# Editing an antibody against an MXAN-0049 immunity domain protein

The target was an immunity MXAN-0049 protein domain-containing protein from Cystobacterineae, possibly a single domain of it: MEGQSEPYFILNALRIIRCIDDARCEEVRYWRPEDGDPDKVGQYRVVAGMRIDPSKVGDSHIFRPWGWTVALLVSERLKQVMEEEGITGTKFVEVA

The starting antibody Fv, numbered sequentially along each chain, was: VH: EVQLVESGGGLVQPKGSLKLSCAASGFTFSRNLMNWVRQAPGKGLEWVARILSEASGGVTYYADSVKDRFTISRDDSQSMLYLQMNNLKTEDTAMYYCVRNRKLYWGQGTSVTVSS VL: DIQMTQSPASLSASVGETVTITCRASGNVGDRVAWFQQKQGKSPQLLVYNADSLEDGVPSRFSGSGSGTQYSLKINSLQPEDFGSYYCQHDLSEPPTFGGGTKLEIK

All structures and binding outcomes here were computed, and none was measured.

## Round 1: heavy Arg102→Tyr

The predicted effect of heavy Arg102→Tyr was much weaker binding. In CDR-H3, the arginine had rested against target Val28 and hydrogen-bonded to its backbone, despite lying near the positive target Arg29. The variant could not be placed reliably on the target, perhaps because a rigid ring fitted poorly where a flexible chain had lain. The starting design remained the baseline.

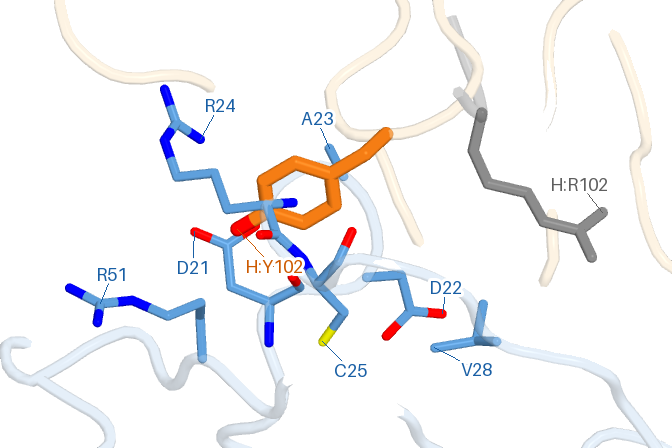
Heavy Arg102→Tyr overlaid on the earlier pose near target Asp21, Arg24 and Val28, with the old side chain gray, the new one orange and target residues blue. Throughout, dashed lines are the polar contacts of just the one model drawn; the discussion ignores those that don't recur across predictions.

## Round 2: heavy Arg102→Glu and light Asn50→Lys

With heavy Arg102→Glu and light Asn50→Lys, predicted affinity sank far below the baseline. Glutamate might have complemented target Arg29, and lysine target Asp22, which light Asn50 had grazed from CDR-L2. Yet no dependable pose emerged. This round could not separate the edits, and both were dropped.

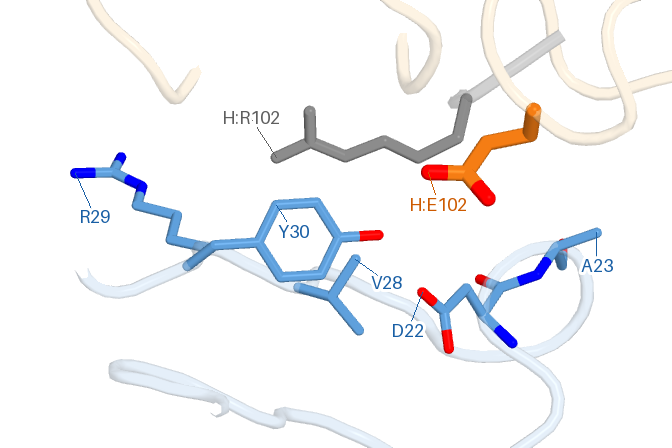
Heavy Arg102→Glu with target Asp22, Val28 and Arg29.

## Round 3: light Asp91→Thr

With light Asp91→Thr, predicted recognition of the target continued about unaltered. Both side chains only brushed target Tyr30 from CDR-L3, suggesting that the charge mattered little. The pose shifted, and heavy Arg102 traded its contacts with target Val28 for a salt bridge to target Asp21 and packing on Ala23. The edit was not kept.

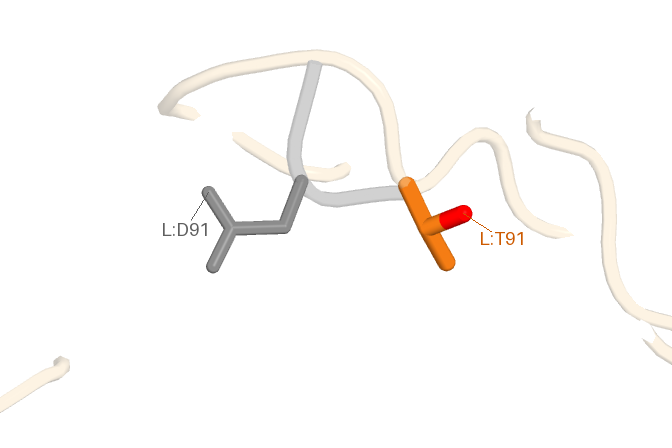
Light Asp91→Thr, with no target residue close enough to draw.

## Round 4: heavy Asn32→Asp

Introducing heavy Asn32→Asp lowered predicted binding. The CDR-H1 asparagine had sat at the edge of target Glu26, and the variant found no convincing pose. Aspartate is nearly the same shape, so repulsion between the two acids was a plausible cause. The baseline stood.

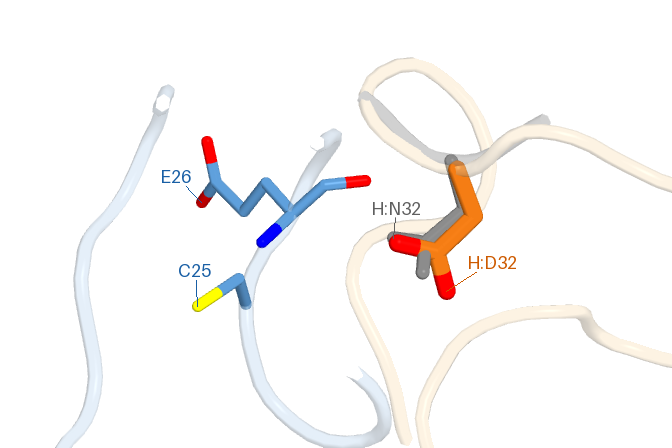
Heavy Asn32→Asp overlaid on the earlier pose beside target Cys25 and Glu26.

## Round 5: heavy Arg31→Met

Heavy Arg31→Met was expected to make binding neither stronger nor weaker. This CDR-H1 arginine had both packed against target Glu26 and formed a salt bridge with it. Methionine preserved only the packing, which suggested that the charge pair contributed little, as often happens where water competes for the charges. Arginine was retained.

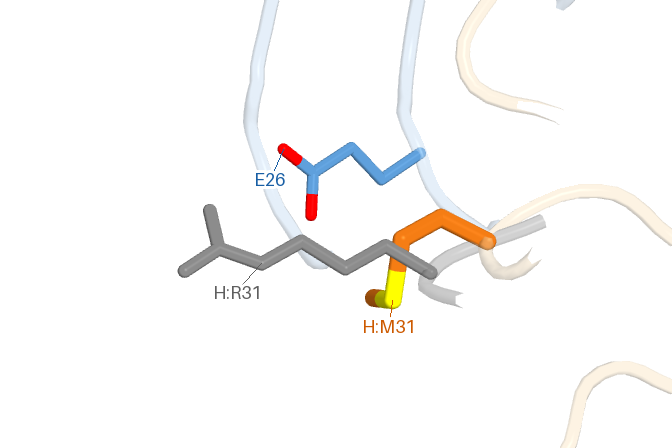
Heavy Arg31→Met beside target Glu26.

## Round 6: light Arg32→Pro

The light Arg32→Pro variant's computed affinity fell well below the baseline. From CDR-L1, the arginine had formed a salt bridge with target Asp22, hydrogen-bonded to target Tyr44 and the Gly42 backbone, and packed against those two residues and Tyr30. Proline has neither the reach nor the hydrogen-bond donors for this, which may explain why no reliable pose remained. It was discarded.

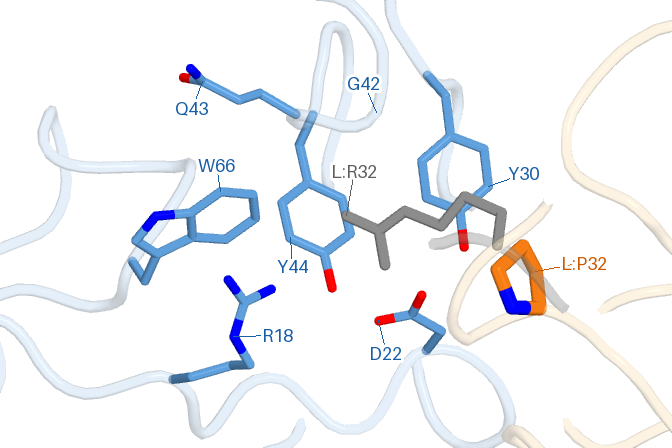
Light Arg32→Pro among target Asp22, Tyr30, Gly42 and Tyr44.

## Round 7: light Arg32→Trp

With light Arg32→Trp, recognition was predicted to deteriorate sharply. Tryptophan offered ample packing surface but no charge to pair with target Asp22, and the complex was again poorly defined. The site appeared to need a slender, positive side chain, so the baseline was unchanged.

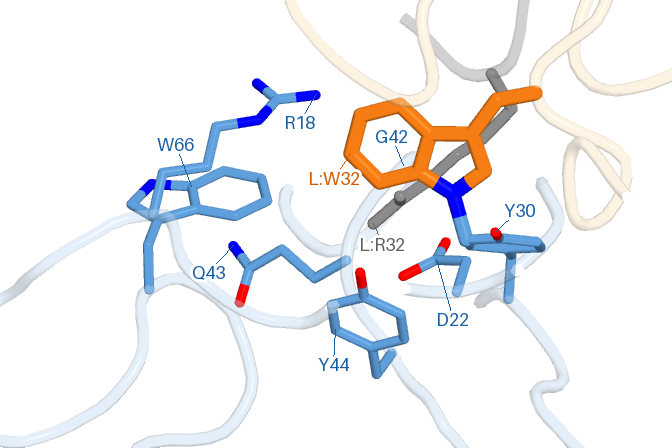
Light Arg32→Trp among target Asp22, Tyr30, Gly42 and Tyr44.

## Round 8: light Arg32→Pro and light Glu94→Asp

Introducing light Arg32→Pro with light Glu94→Asp greatly lowered predicted binding. In CDR-L3, Glu94 had formed a salt bridge with target Arg29, and aspartate carried the same charge on a shorter arm. No trustworthy pose was found, but proline alone had already done that, so the aspartate's effect stayed unknown. Neither edit was kept.

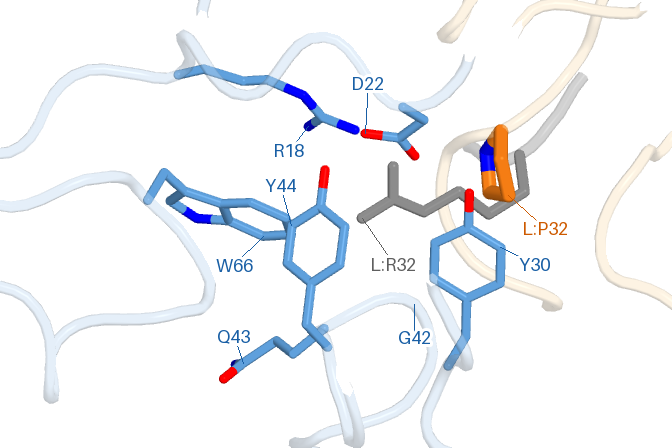
Light Arg32→Pro overlaid on the earlier pose near target Asp22, Tyr30 and Tyr44.

## Round 9: heavy Asn32→Ser

The effect of heavy Asn32→Ser was predicted to be stronger binding. Asparagine had grazed target Glu26, whereas serine made no consistent target contact, so no new bond at this position explained the gain. Together with round 4, this suggested that a small, neutral residue left the neighborhood of Glu26 more room to settle. This variant became the baseline.

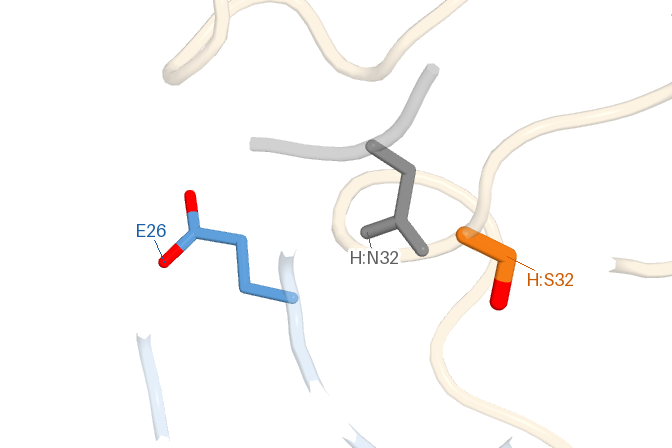
Heavy Asn32→Ser near target Glu26.

## Round 10: heavy Arg102→Glu

The heavy Arg102→Glu variant's modelled affinity dropped far below the new baseline. Arginine had still been donating a hydrogen bond to the backbone of target Val28, and glutamate left no credible pose, this time without an accompanying edit. Although target Arg29 was close, so was the acidic target Asp21, which may have made a negative charge unwelcome. The edit was dropped.

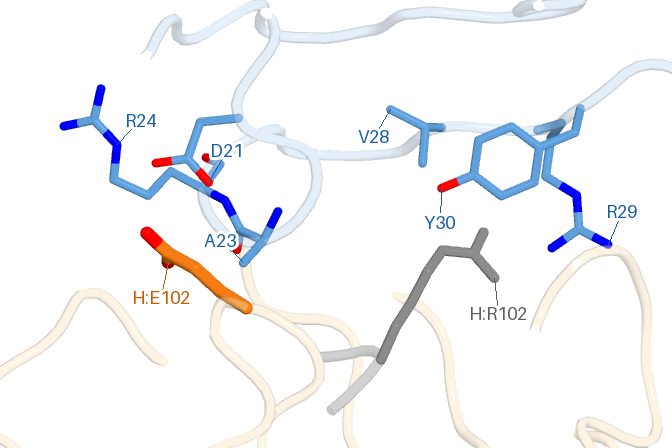
Heavy Arg102→Glu overlaid on the earlier pose near target Asp21, Val28 and Arg29.

## Round 11: light Gly30→Val

With light Gly30→Val, modelled recognition stayed much the same. Valine packed against target Val41 and Gly42, which the CDR-L1 glycine had scarcely reached. The pose shifted, adding hydrogen bonds to target Asp21, Asp22 and Glu27 while losing heavy-chain packing on target Ala23 and Glu27. The changes seemed to cancel, and glycine stayed.

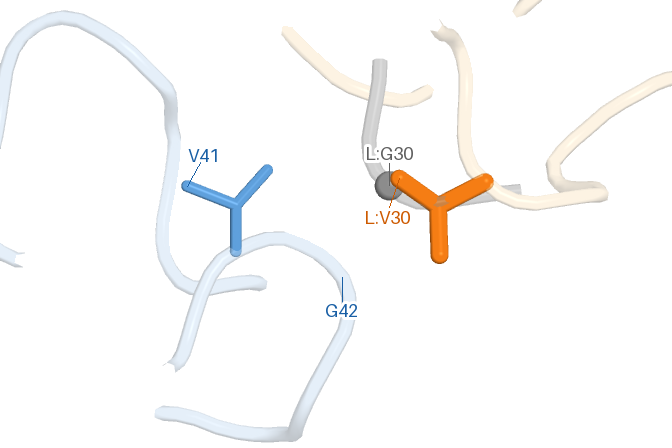
Light Gly30→Val beside target Val41 and Gly42.

## Round 12: light Ser93→Leu

Introducing light Ser93→Leu reduced predicted binding. Leucine kept this CDR-L3 position's packing on target Arg32 and extended it to target Pro33, which light Leu92 now touched too. However, heavy Ser56 lost its packing on target Glu27, and heavy Asn101 on target Ala23. Extra contact on one side may have cost fit on the other, and the edit was not adopted.

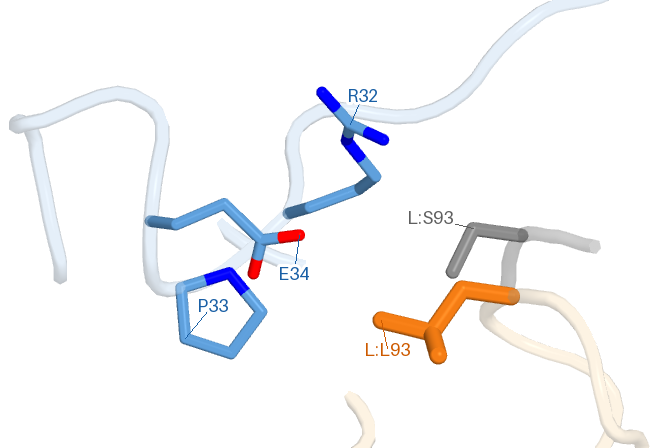
Light Ser93→Leu with target Arg32, Pro33 and Glu34.

## Round 13: light Leu92→Arg

Light Leu92→Arg was predicted to make binding far weaker. The CDR-L3 leucine had nestled against target Tyr30, Arg32 and Val41, while the variant had no well-defined pose. Arginine presumably brought a charge onto a largely nonpolar patch, close to the target's own Arg32. The baseline kept leucine.

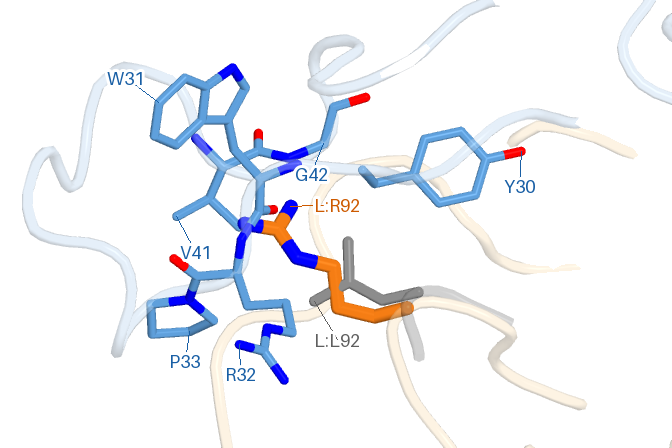
Light Leu92→Arg overlaid on the earlier pose near target Tyr30, Arg32 and Val41.

## Round 14: heavy Arg102→Gly and light Leu92→Ile

With heavy Arg102→Gly and light Leu92→Ile, computed affinity rose above the baseline. Glycine gave up the hydrogen bond to target Val28 but removed a positive charge near target Arg29. Isoleucine stayed on target Tyr30 and Val41 and exchanged contact with target Arg32 for Pro33.

The pose shifted, bringing heavy Leu33 against target Glu27 and heavy Leu52 against target Arg29, though heavy Arg50 also came near that positive residue. Neither edit could be credited alone, but the arginine at heavy 102 was evidently dispensable in this combination. Both edits entered the baseline.

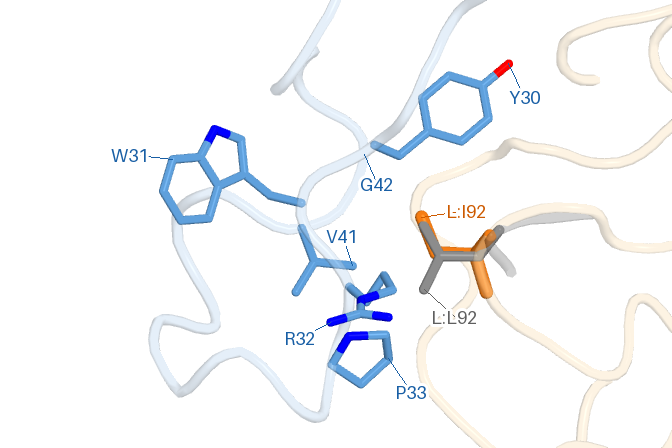
Light Leu92→Ile among target Tyr30, Pro33 and Val41.

## Round 15: heavy Tyr105→Ile

With heavy Tyr105→Ile, recognition was expected to deteriorate severely. This CDR-H3 tyrosine had only skimmed target Arg24, too little to explain the loss. Isoleucine made no lasting contact, and elsewhere heavy Asn101 lost its hydrogen bond to the target Cys25 backbone, heavy Tyr61 its bond to target Arg29, and heavy Leu104 its packing on target Ala23. The ring may have supported the loop's shape, and it was retained.

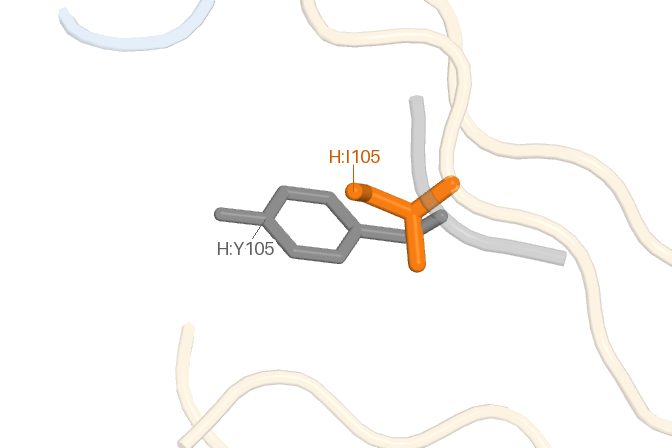
Heavy Tyr105→Ile, with the old binder overlaid on the new pose and no target residue close enough to draw.

## Round 16: heavy Leu104→Val

Introducing heavy Leu104→Val cut predicted binding steeply. Leucine had packed against target Ala23 and Arg24 from CDR-H3, and the shorter valine no longer touched the target steadily. Heavy-chain contacts with target Glu27 and Arg29 were lost as well, suggesting that leucine's reach helped seat the whole chain. The baseline stood.

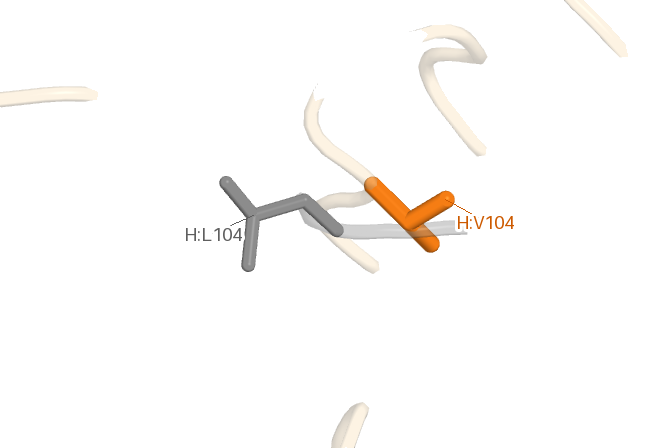
Heavy Leu104→Val, with the old binder overlaid on the new pose and no target residue within drawing range.

## Round 17: heavy Ser53→Leu

The expected effect of heavy Ser53→Leu was a large loss of binding. In CDR-H2, serine had hydrogen-bonded to target Glu27 through both its hydroxyl and its backbone. Leucine lacked the hydroxyl and probably crowded the carboxylate, and no reliable pose resulted. Serine was kept.

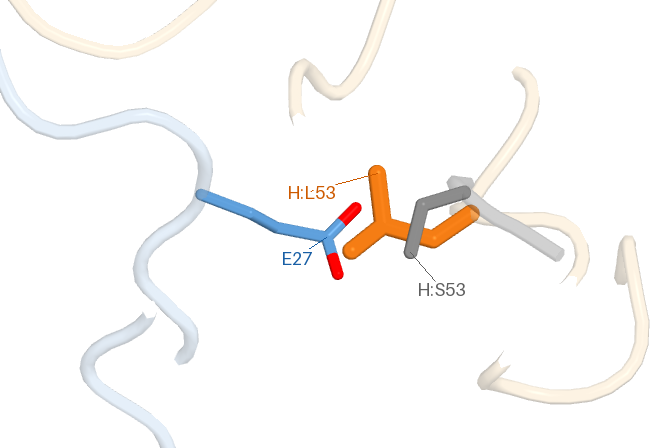
Heavy Ser53→Leu overlaid on the earlier pose beside target Glu27.

## Round 18: light Arg32→Lys

The light Arg32→Lys variant's predicted affinity climbed above the baseline. Lysine preserved the salt bridge to target Asp22, the hydrogen bonds to target Gly42 and Tyr44, and the packing on target Tyr30 and Gly42. It lost packing on Tyr44 but avoided arginine's close approach to the positive target Arg18, while heavy Asn101 gained a hydrogen bond to the target Glu26 backbone. Keeping the attraction with less repulsion plausibly explained the gain, and the edit was carried forward.

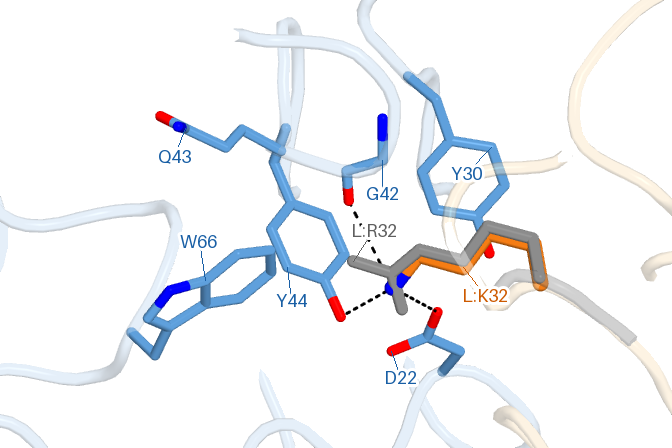
Light Arg32→Lys among target Asp22, Tyr30, Gly42 and Tyr44.

## The resulting design

The best design combined heavy Asn32→Ser and Arg102→Gly with light Arg32→Lys and Leu92→Ile. It was predicted to bind far better than the start, although its modelled interface was only moderately certain.

Its sequences were: VH: EVQLVESGGGLVQPKGSLKLSCAASGFTFSRSLMNWVRQAPGKGLEWVARILSEASGGVTYYADSVKDRFTISRDDSQSMLYLQMNNLKTEDTAMYYCVRNGKLYWGQGTSVTVSS VL: DIQMTQSPASLSASVGETVTITCRASGNVGDKVAWFQQKQGKSPQLLVYNADSLEDGVPSRFSGSGSGTQYSLKINSLQPEDFGSYYCQHDISEPPTFGGGTKLEIK

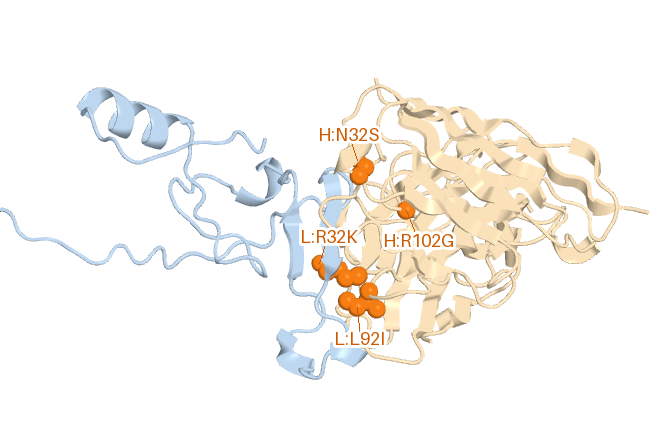
The final complex, with the target pale blue, the binder pale orange and side chains that differ from the start as orange spheres.

## What this target wants from a binder

On the light chain, the predictions favored a long, flexible, positive residue at position 32, reaching target Asp22, Gly42 and Tyr44. Lysine did best, while proline and tryptophan fared badly. Position 92 suited a branched hydrophobic side chain against target Tyr30 and Val41. Light Glu55 and Glu94 paired with target Arg24 and Arg29 in the final model, though neither was tested alone.

On the heavy chain, the predictions favored a small hydrogen-bond donor at position 53 for target Glu27, leucine's reach at 104 for target Ala23 and Arg24, and tyrosine at 105, perhaps as loop support. Serine was preferred at 32, and glycine at 102 did well alongside light Ile92.

The predictions argued against acids at heavy 32 and 102, tyrosine at heavy 102, arginine at light 92, and leucine at heavy 53 or light 93. Added packing alone did not improve modelled binding. The favored edits preserved the main contacts while trimming bulk or easing repulsion around them.